Nanobody mutations against an S1 motif domain-containing protein

The target is an S1 motif domain-containing protein from Flavobacteriales, and the sequence used here may be a single domain of it. The site is a surface of strands and adjoining loops, where hydrophobic side chains lie among charged ones.

Target sequence: MKDDSKNQITITINSVDKETKQRRVNKFDTVVVRKEGIGYLMKTFDKVGQYVTDSTGSVKIRIDSSKICDISVSGLNVLGGDMYNPGYLKDGQEVNIEVISIENR

Starting nanobody, 122 residues: EVQVVESGGGLVQPGGSLRLSCAASGFSLSDPDIVLGWYRQAPGNQHERVAIIYGLGLTLYPDSVKGRFTISRDNAKNTGYLQMNSLKSEDTAVYYCATFRDTPDPNSIGYWGQGTQVTVSS

A model of the two together, with the target as the first chain:
Amino acid sequence: MKDDSKNQITITINSVDKETKQRRVNKFDTVVVRKEGIGYLMKTFDKVGQYVTDSTGSVKIRIDSSKICDISVSGLNVLGGDMYNPGYLKDGQEVNIEVISIENR
Amino acid sequence: EVQVVESGGGLVQPGGSLRLSCAASGFSLSDPDIVLGWYRQAPGNQHERVAIIYGLGLTLYPDSVKGRFTISRDNAKNTGYLQMNSLKSEDTAVYYCATFRDTPDPNSIGYWGQGTQVTVSS
Repeated sequence: MKDDSKNQITITINSVDKETKQRRVNKFDTVVVRKEGIGYLMKTFDKVGQYVTDSTGSVKIRIDSSKICDISVSGLNVLGGDMYNPGYLKDGQEVNIEVISIENR
Repeated sequence: EVQVVESGGGLVQPGGSLRLSCAASGFSLSDPDIVLGWYRQAPGNQHERVAIIYGLGLTLYPDSVKGRFTISRDNAKNTGYLQMNSLKSEDTAVYYCATFRDTPDPNSIGYWGQGTQVTVSS
């Protein structure tokens, strides 16, 4: 069994408006990290972290790089997110997650 | 016990249609905090979000499937659906249904199933 501590990495999440391609400065979006887990009868999708972007629209988060991870970003009437396979994300990486408007649905 | 079970996959020709089902048990899809999503993965590729539906009915799709895929749910049957039309070879993947609660609760646990294979081949 591998030591899980060596698979924990720190990455930077940038919250980005999909239409303008600009960072969402001063919006303080919420970033939620979920990872695959093994439940009794089926796979789980466990919340392992919740963060808020800073004034520049960025936040550093910690993830388990050995697991499938889902990273969701939400703010006032915006939502986005992406999923990442084991080994895809690297320590120190910056990741842009694009959010789109949801207020007209 | 809480689970979601995908079904409805299969082999289809390009241009065809399939409807996937996501049967939920042990919790209610009618809860407005529950988010249901469809994800897919082809070998060698990242998992991709292909459809999300929130408890109030908001839906989101990536550009790759927009206009061709429709997510829905039937709360009385506690079942979600993905209607896939105008299928292309690029849609070939294992499709997974996942649910989770969109709340600040740090103990929120989501679930995802074993997947159902969709193969689009001429």

Residues are numbered sequentially along each chain, without an antibody numbering scheme. All structures here are predicted, and every outcome is computed from the modelled interface rather than measured.

At the start, the binder's framework supplies much of the interface: Arg49 forms a salt bridge with target Asp70, His47 hydrogen-bonds to target Asn85, and Trp112 rests against target Lys43, Phe45 and Ile68. CDR2 covers target Leu79, Ile100, Ile102 and Arg105, while CDR3 meets target Arg34 and runs along the strand carrying Phe45.

The first mutant has aspartate in place of Pro104, in CDR3. Predicted binding is improved. Both residues only graze target Lys47 and Gln50, so the contacts do not explain the gain; a negative charge near the lysine or a freer backbone may contribute. The mutation is kept.

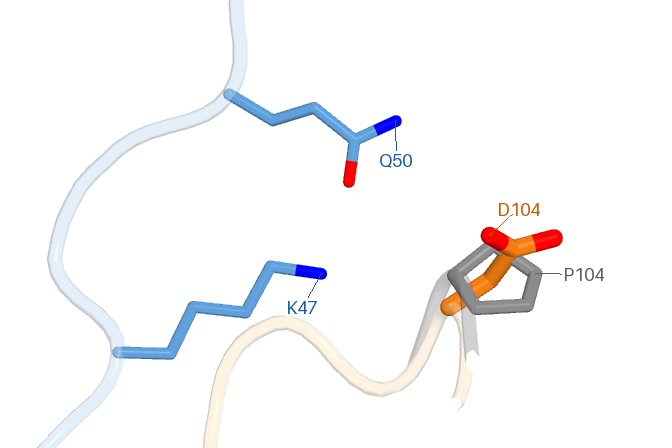
Aspartate in place of Pro104 near target Lys47 and Gln50, with the old side chain gray, the new one orange and target residues blue. These views use one predicted model apiece and draw its polar contacts as dashes; a bond that most other predictions lack is treated as absent in the text.

Next come glutamate in place of Asp105 and lysine in place of Ile109, both in CDR3. Computed binding goes up. Glu105 makes a backbone hydrogen bond to target Lys47, which aspartate only brushed, and Lys109 trades packing on target Thr44 for a salt bridge with Asp46. Either polar contact could be responsible, and both mutations carry forward.

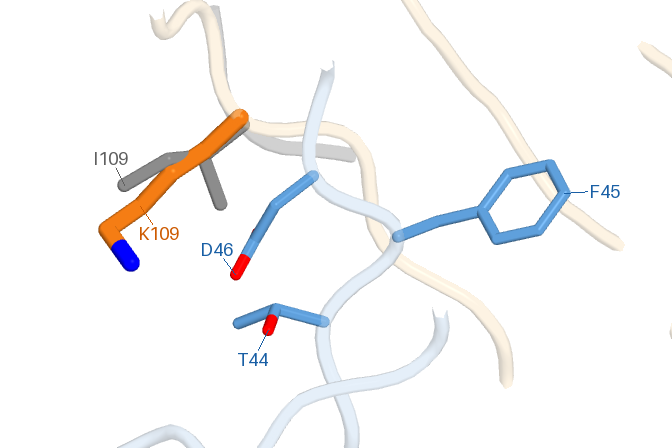
Lysine in place of Ile109, with target Thr44, Phe45 and Asp46.

With phenylalanine in place of Leu58, in CDR2, predicted binding is essentially unchanged. The ring lies against target Ile102 as leucine does and finds no additional partner. The best design so far keeps leucine.

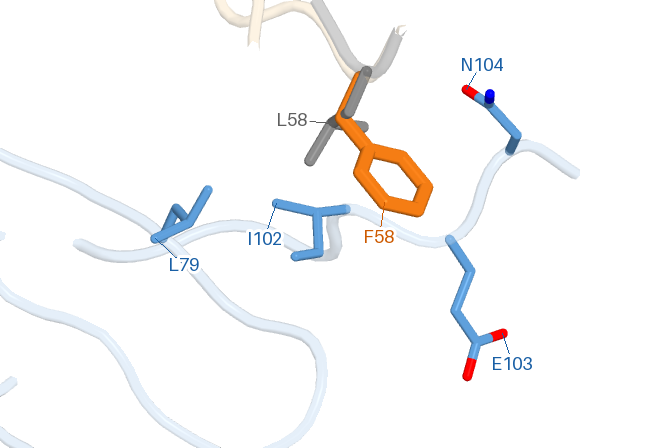
Phenylalanine in place of Leu58, with target Leu79, Ile102, Glu103 and Asn104.

Aspartate in place of Leu56 in CDR2, together with tryptophan in place of Phe100 in CDR3, is expected to help. Position 56 has no lasting target contact before or after. Tryptophan sits on target Arg34 and Phe45 as phenylalanine did, and binder Tyr39 gains a hydrogen bond to target Asp70. The broader ring may cover its partners better, though this mutant cannot separate the two mutations. Both are kept.

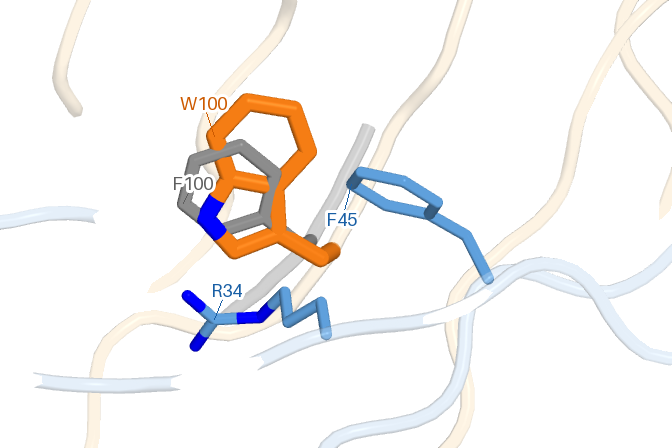
Tryptophan in place of Phe100, with target Arg34 and Phe45.

The next mutant puts valine in place of Trp100, and predicted affinity falls sharply. The complex can no longer be modelled reliably, so there are no new contacts to read. A short, branched side chain probably cannot span target Arg34 and Phe45 as the indole ring does. Tryptophan stays.

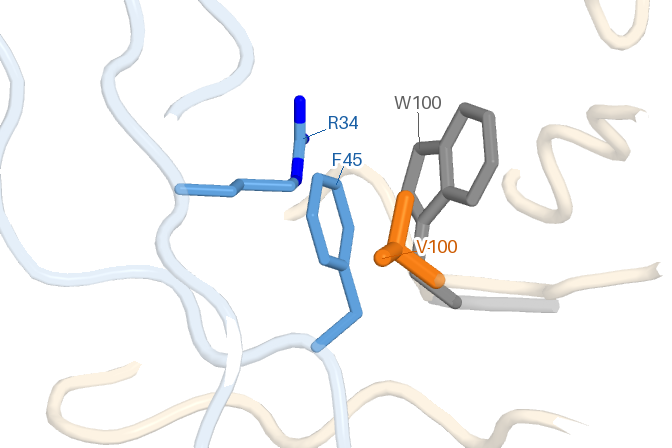
Valine in place of Trp100, with target Arg34 and Phe45.

Phenylalanine in place of Leu58 is tried again, now in a binder carrying Asp56 and Trp100. Predicted affinity rises. The ring reaches target Arg105 as well as Ile102. Binder Tyr54 also settles against Arg105, and binder Arg49 against target Met83, while the hydrogen bond from binder Tyr39 to target Asp70 is lost. Since the same mutation was neutral earlier, its value appears to depend on the surrounding residues. This becomes the best design so far.

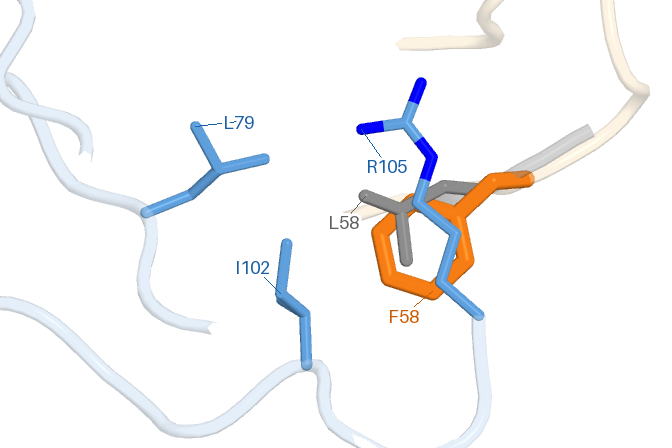
Phenylalanine in place of Leu58, with target Leu79, Ile102 and Arg105.

Glutamine in place of Tyr54, in CDR2, is expected to hurt badly. It keeps tyrosine's contact with target Leu79 but loses Arg105. A salt bridge that binder Asp56 makes with Arg105 in the best design so far also disappears, as does the contact of binder Arg49 with target Met83, although the Tyr39 hydrogen bond returns. The tyrosine ring may hold the target arginine where the aspartate can reach it, and it is retained.

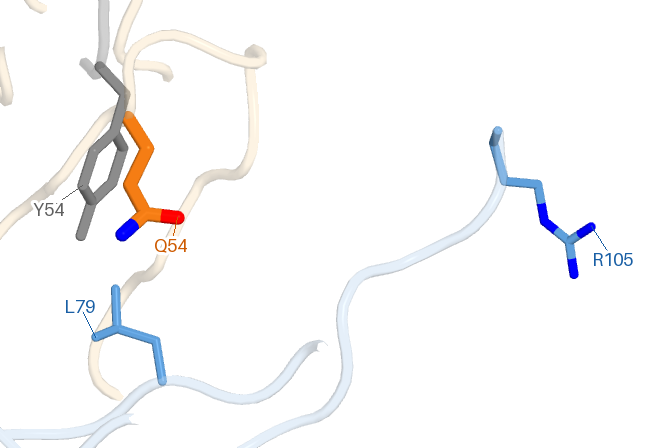
Glutamine in place of Tyr54, with target Leu79 and Arg105.

With phenylalanine back in place of Trp100, computed binding goes down steeply. The smaller ring stays on target Arg34 but here loses Phe45, and a new contact between binder Val4 and target Met42 does not compensate. This isolated reversal suggests that tryptophan's extra surface matters in the present design. The mutant is dropped.

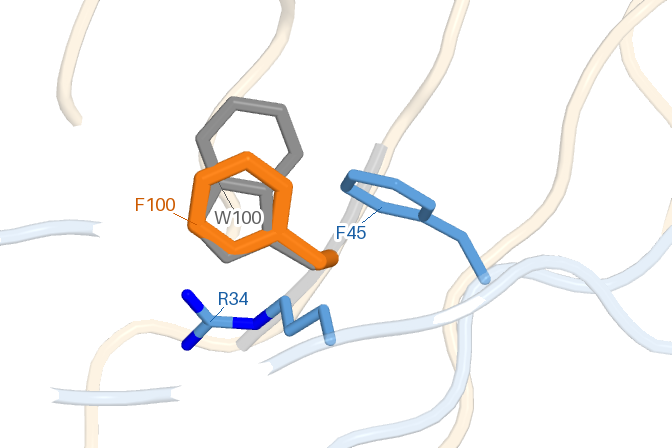
Phenylalanine in place of Trp100, with target Arg34 and Phe45.

Phenylalanine in place of Tyr54 comes with valine in place of Gly110, in CDR3. Predicted binding is greatly reduced, and the binder has no dependable placement. In the best design so far, Gly110 pairs backbone to backbone with target Phe45, a close approach that valine might obstruct. Removing the hydroxyl from the ring beside target Leu79 and Arg105 could also contribute. Neither mutation is kept.

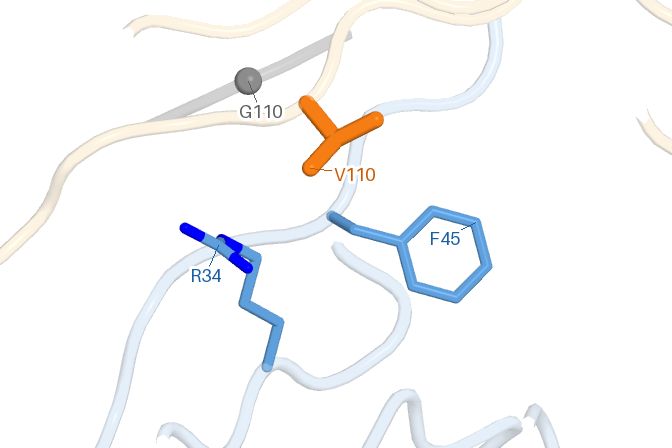
Valine in place of Gly110, with target Arg34 and Phe45.

Another mutant combines glutamate in place of Phe58 with valine in place of Gly110. Predicted affinity falls a long way, and the modelled arrangement is too uncertain to interpret. Glutamate could in principle pair with target Arg105, but it gives up the hydrophobic ring on Ile102. Valine is shared with the previous mutant, which makes it a suspect without isolating it. Both mutations are set aside.

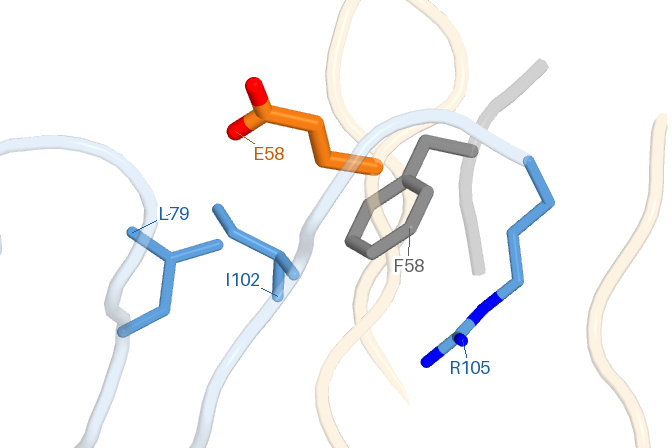
Glutamate in place of Phe58, with target Leu79, Ile102 and Arg105.

Within CDR3, glutamate goes in place of Trp100 and tryptophan in place of Thr103. Computed binding goes far down, with no trustworthy model of the complex. The ring over target Arg34 and Phe45 is gone, and added bulk at binder position 103 may disturb the backbone hydrogen bond that threonine makes to target Lys47. The best design so far stands.

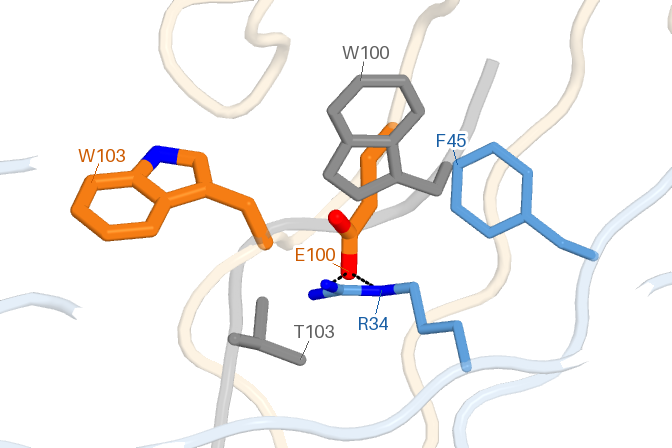
Glutamate in place of Trp100 and tryptophan in place of Thr103, with target Arg34 and Phe45.

Leucine in place of Phe58 and isoleucine in place of Lys109 restore two starting residues. Predicted binding is reduced. Leucine still reaches target Ile102 and Arg105, but binder Arg49 loses target Met83. Isoleucine regains packing on target Thr44, whereas the lysine by now only skims Thr44, Phae45 and Asp46, so its earlier salt bridge is a poor explanation. The contacts leave the cause unclear, and neither reversal is adopted.

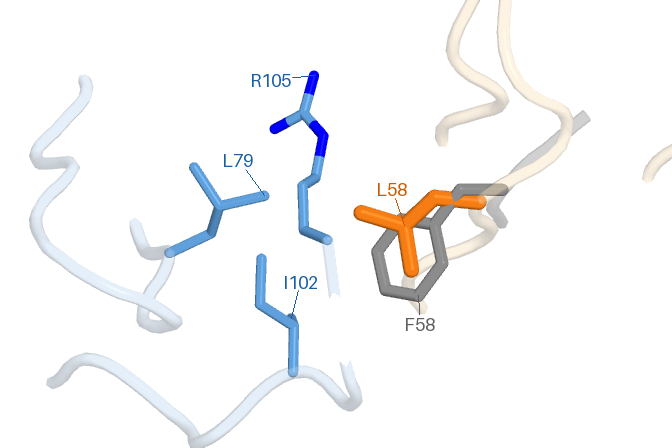
Leucine in place of Phe58, with target Leu79, Ile102 and Arg105.

Glutamate in place of Ser108, in CDR3, leaves computed binding about level. Either residue hydrogen-bonds through its backbone to the backbone of target Lys47, and the added charge finds no salt bridge. A main-chain contact plausibly makes this position tolerant of the swap. Serine remains.

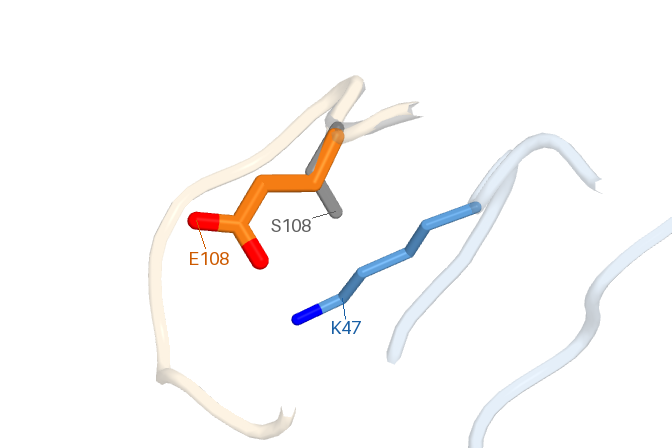
Glutamate in place of Ser108, with target Lys47.

The next mutant carries methionine in place of Leu60, in CDR2, and tyrosine in place of Trp100. Predicted binding is about unchanged. Methionine keeps the contact with target Leu79 and adds target Ile100, while tyrosine covers both Arg34 and Phe45. Tyrosine may be an adequate stand-in for tryptophan, although a gain at one position could mask a loss at the other. The pair is not carried forward.

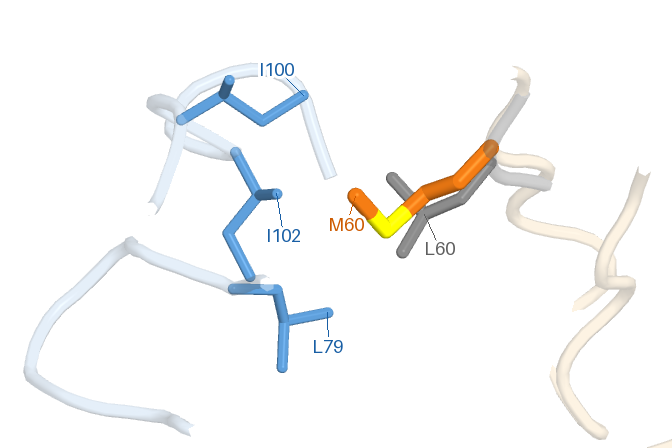
Methionine in place of Leu60, with target Leu79, Ile100 and Ile102.

Leucine in place of Phe58, this time with arginine in place of Glu105, is expected to hurt a great deal. Leucine again holds target Ile102 and Arg105 while binder Arg49 loses target Met83. The new binder arginine only grazes target Lys47, without glutamate's backbone hydrogen bond. Repulsion between these positive side chains may add to any cost of losing the ring. The mutant is discarded.

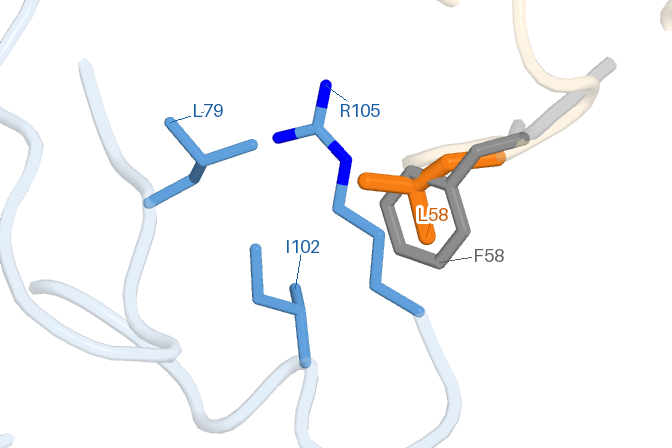
Leucine in place of Phe58, shown beside target Leu79, Ile102 and Arg105.

Glutamate in place of Trp100 is then tried alone. Predicted affinity falls heavily, and no reliable binding geometry emerges. An acid might seem a natural partner for target Arg34, but this spot appears to need a broad ring against both the arginine and Phe45. Tryptophan is retained.

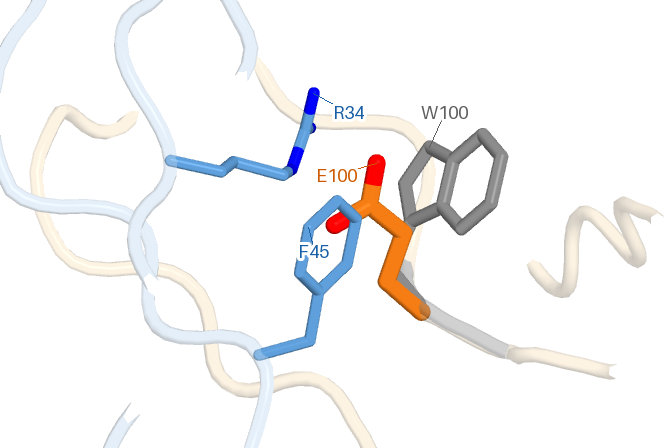
Glutamate in place of Trp100, laid onto the earlier design's pose, with target Arg34 and Phe45.

With aspartate in place of Glu105 and glutamate in place of Gly110, computed binding goes down sharply. Asp105 loses hold of target Lys47, and Glu110 leans on target Thr44 without glycine's backbone bond to Phe45. The binder shifts, breaking the hydrogen bonds from its His47 to target Asn85 and from its Arg49 to target Ser72. A side chain at position 110 may disrupt the strand pairing and displace the framework, though its share is not isolated. Neither mutation is kept.

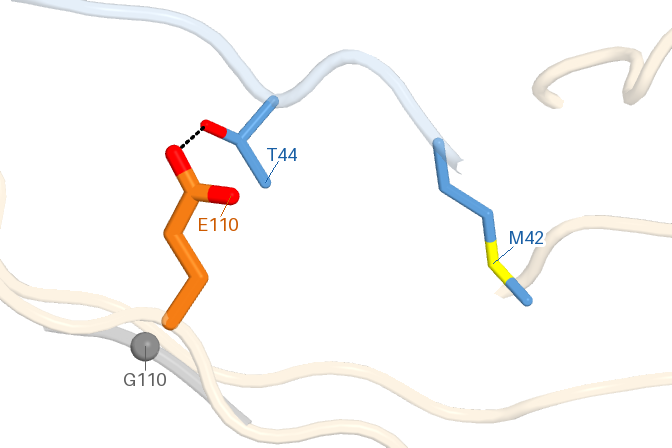
Glutamate in place of Gly110, with the old binder laid onto the new pose and target Met42 and Thr44 drawn.

The best design overall carries aspartate in place of Leu56, phenylalanine in place of Leu58, tryptophan in place of Phe100, aspartate in place of Pro104, glutamate in place of Asp105 and lysine in place of Ile109. Its predicted binding is greatly improved over the start, and its interface is modelled with confidence.

Final sequence: EVQVVESGGGLVQPGGSLRLSCAASGFSLSDPDIVLGWYRQAPGNQHERVAIIYGDGFTLYPDSVKGRFTISRDNAKNTGYLQMNSLKSEDTAVYYCATWRDTDEPNSKGYWGQGTQVTVSS

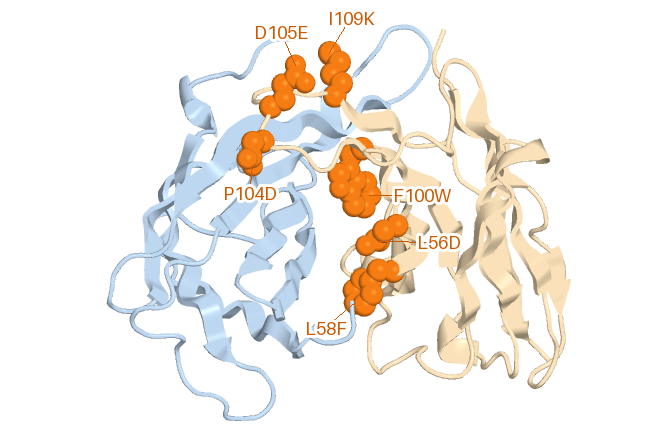
The whole final complex, with the target pale blue, the binder pale orange and side chains that differ from the start as orange spheres.

Against this target, the predictions favor a broad aromatic side chain at binder position 100, spanning target Arg34 and Phe45. Tryptophan has the best support and tyrosine may serve, while phenylalanine, valine and glutamate are expected to cost a great deal. In CDR2 they favor Tyr54 and Phe58 over target Leu79, Ile102 and Arg105, with Asp56 pairing with that arginine and a hydrophobic residue at position 60. Glutamine at 54 is best avoided, and the benefit of Phe58 appears only once Asp56 and Trp100 are present.

Along the target strand from Lys43 to Lys47, the favored binder pairs its backbone through positions 108, 110 and 112. Glycine is the safest choice at 110, since every mutant replacing it loses much predicted affinity, though each also carries a second mutation. Near target Lys47 the predictions prefer the acidic Asp104 and Glu105 and caution against arginine at 105; the separate value of Lys109 is uncertain. The binder's framework contacts, from Tyr39, His47, Arg49 and Trp112 to target Ile68, Asp70, Met83 and Asn85, and from Asp63 to target Lys18, are untested by mutation, but they appear in both the starting and final models and look worth preserving.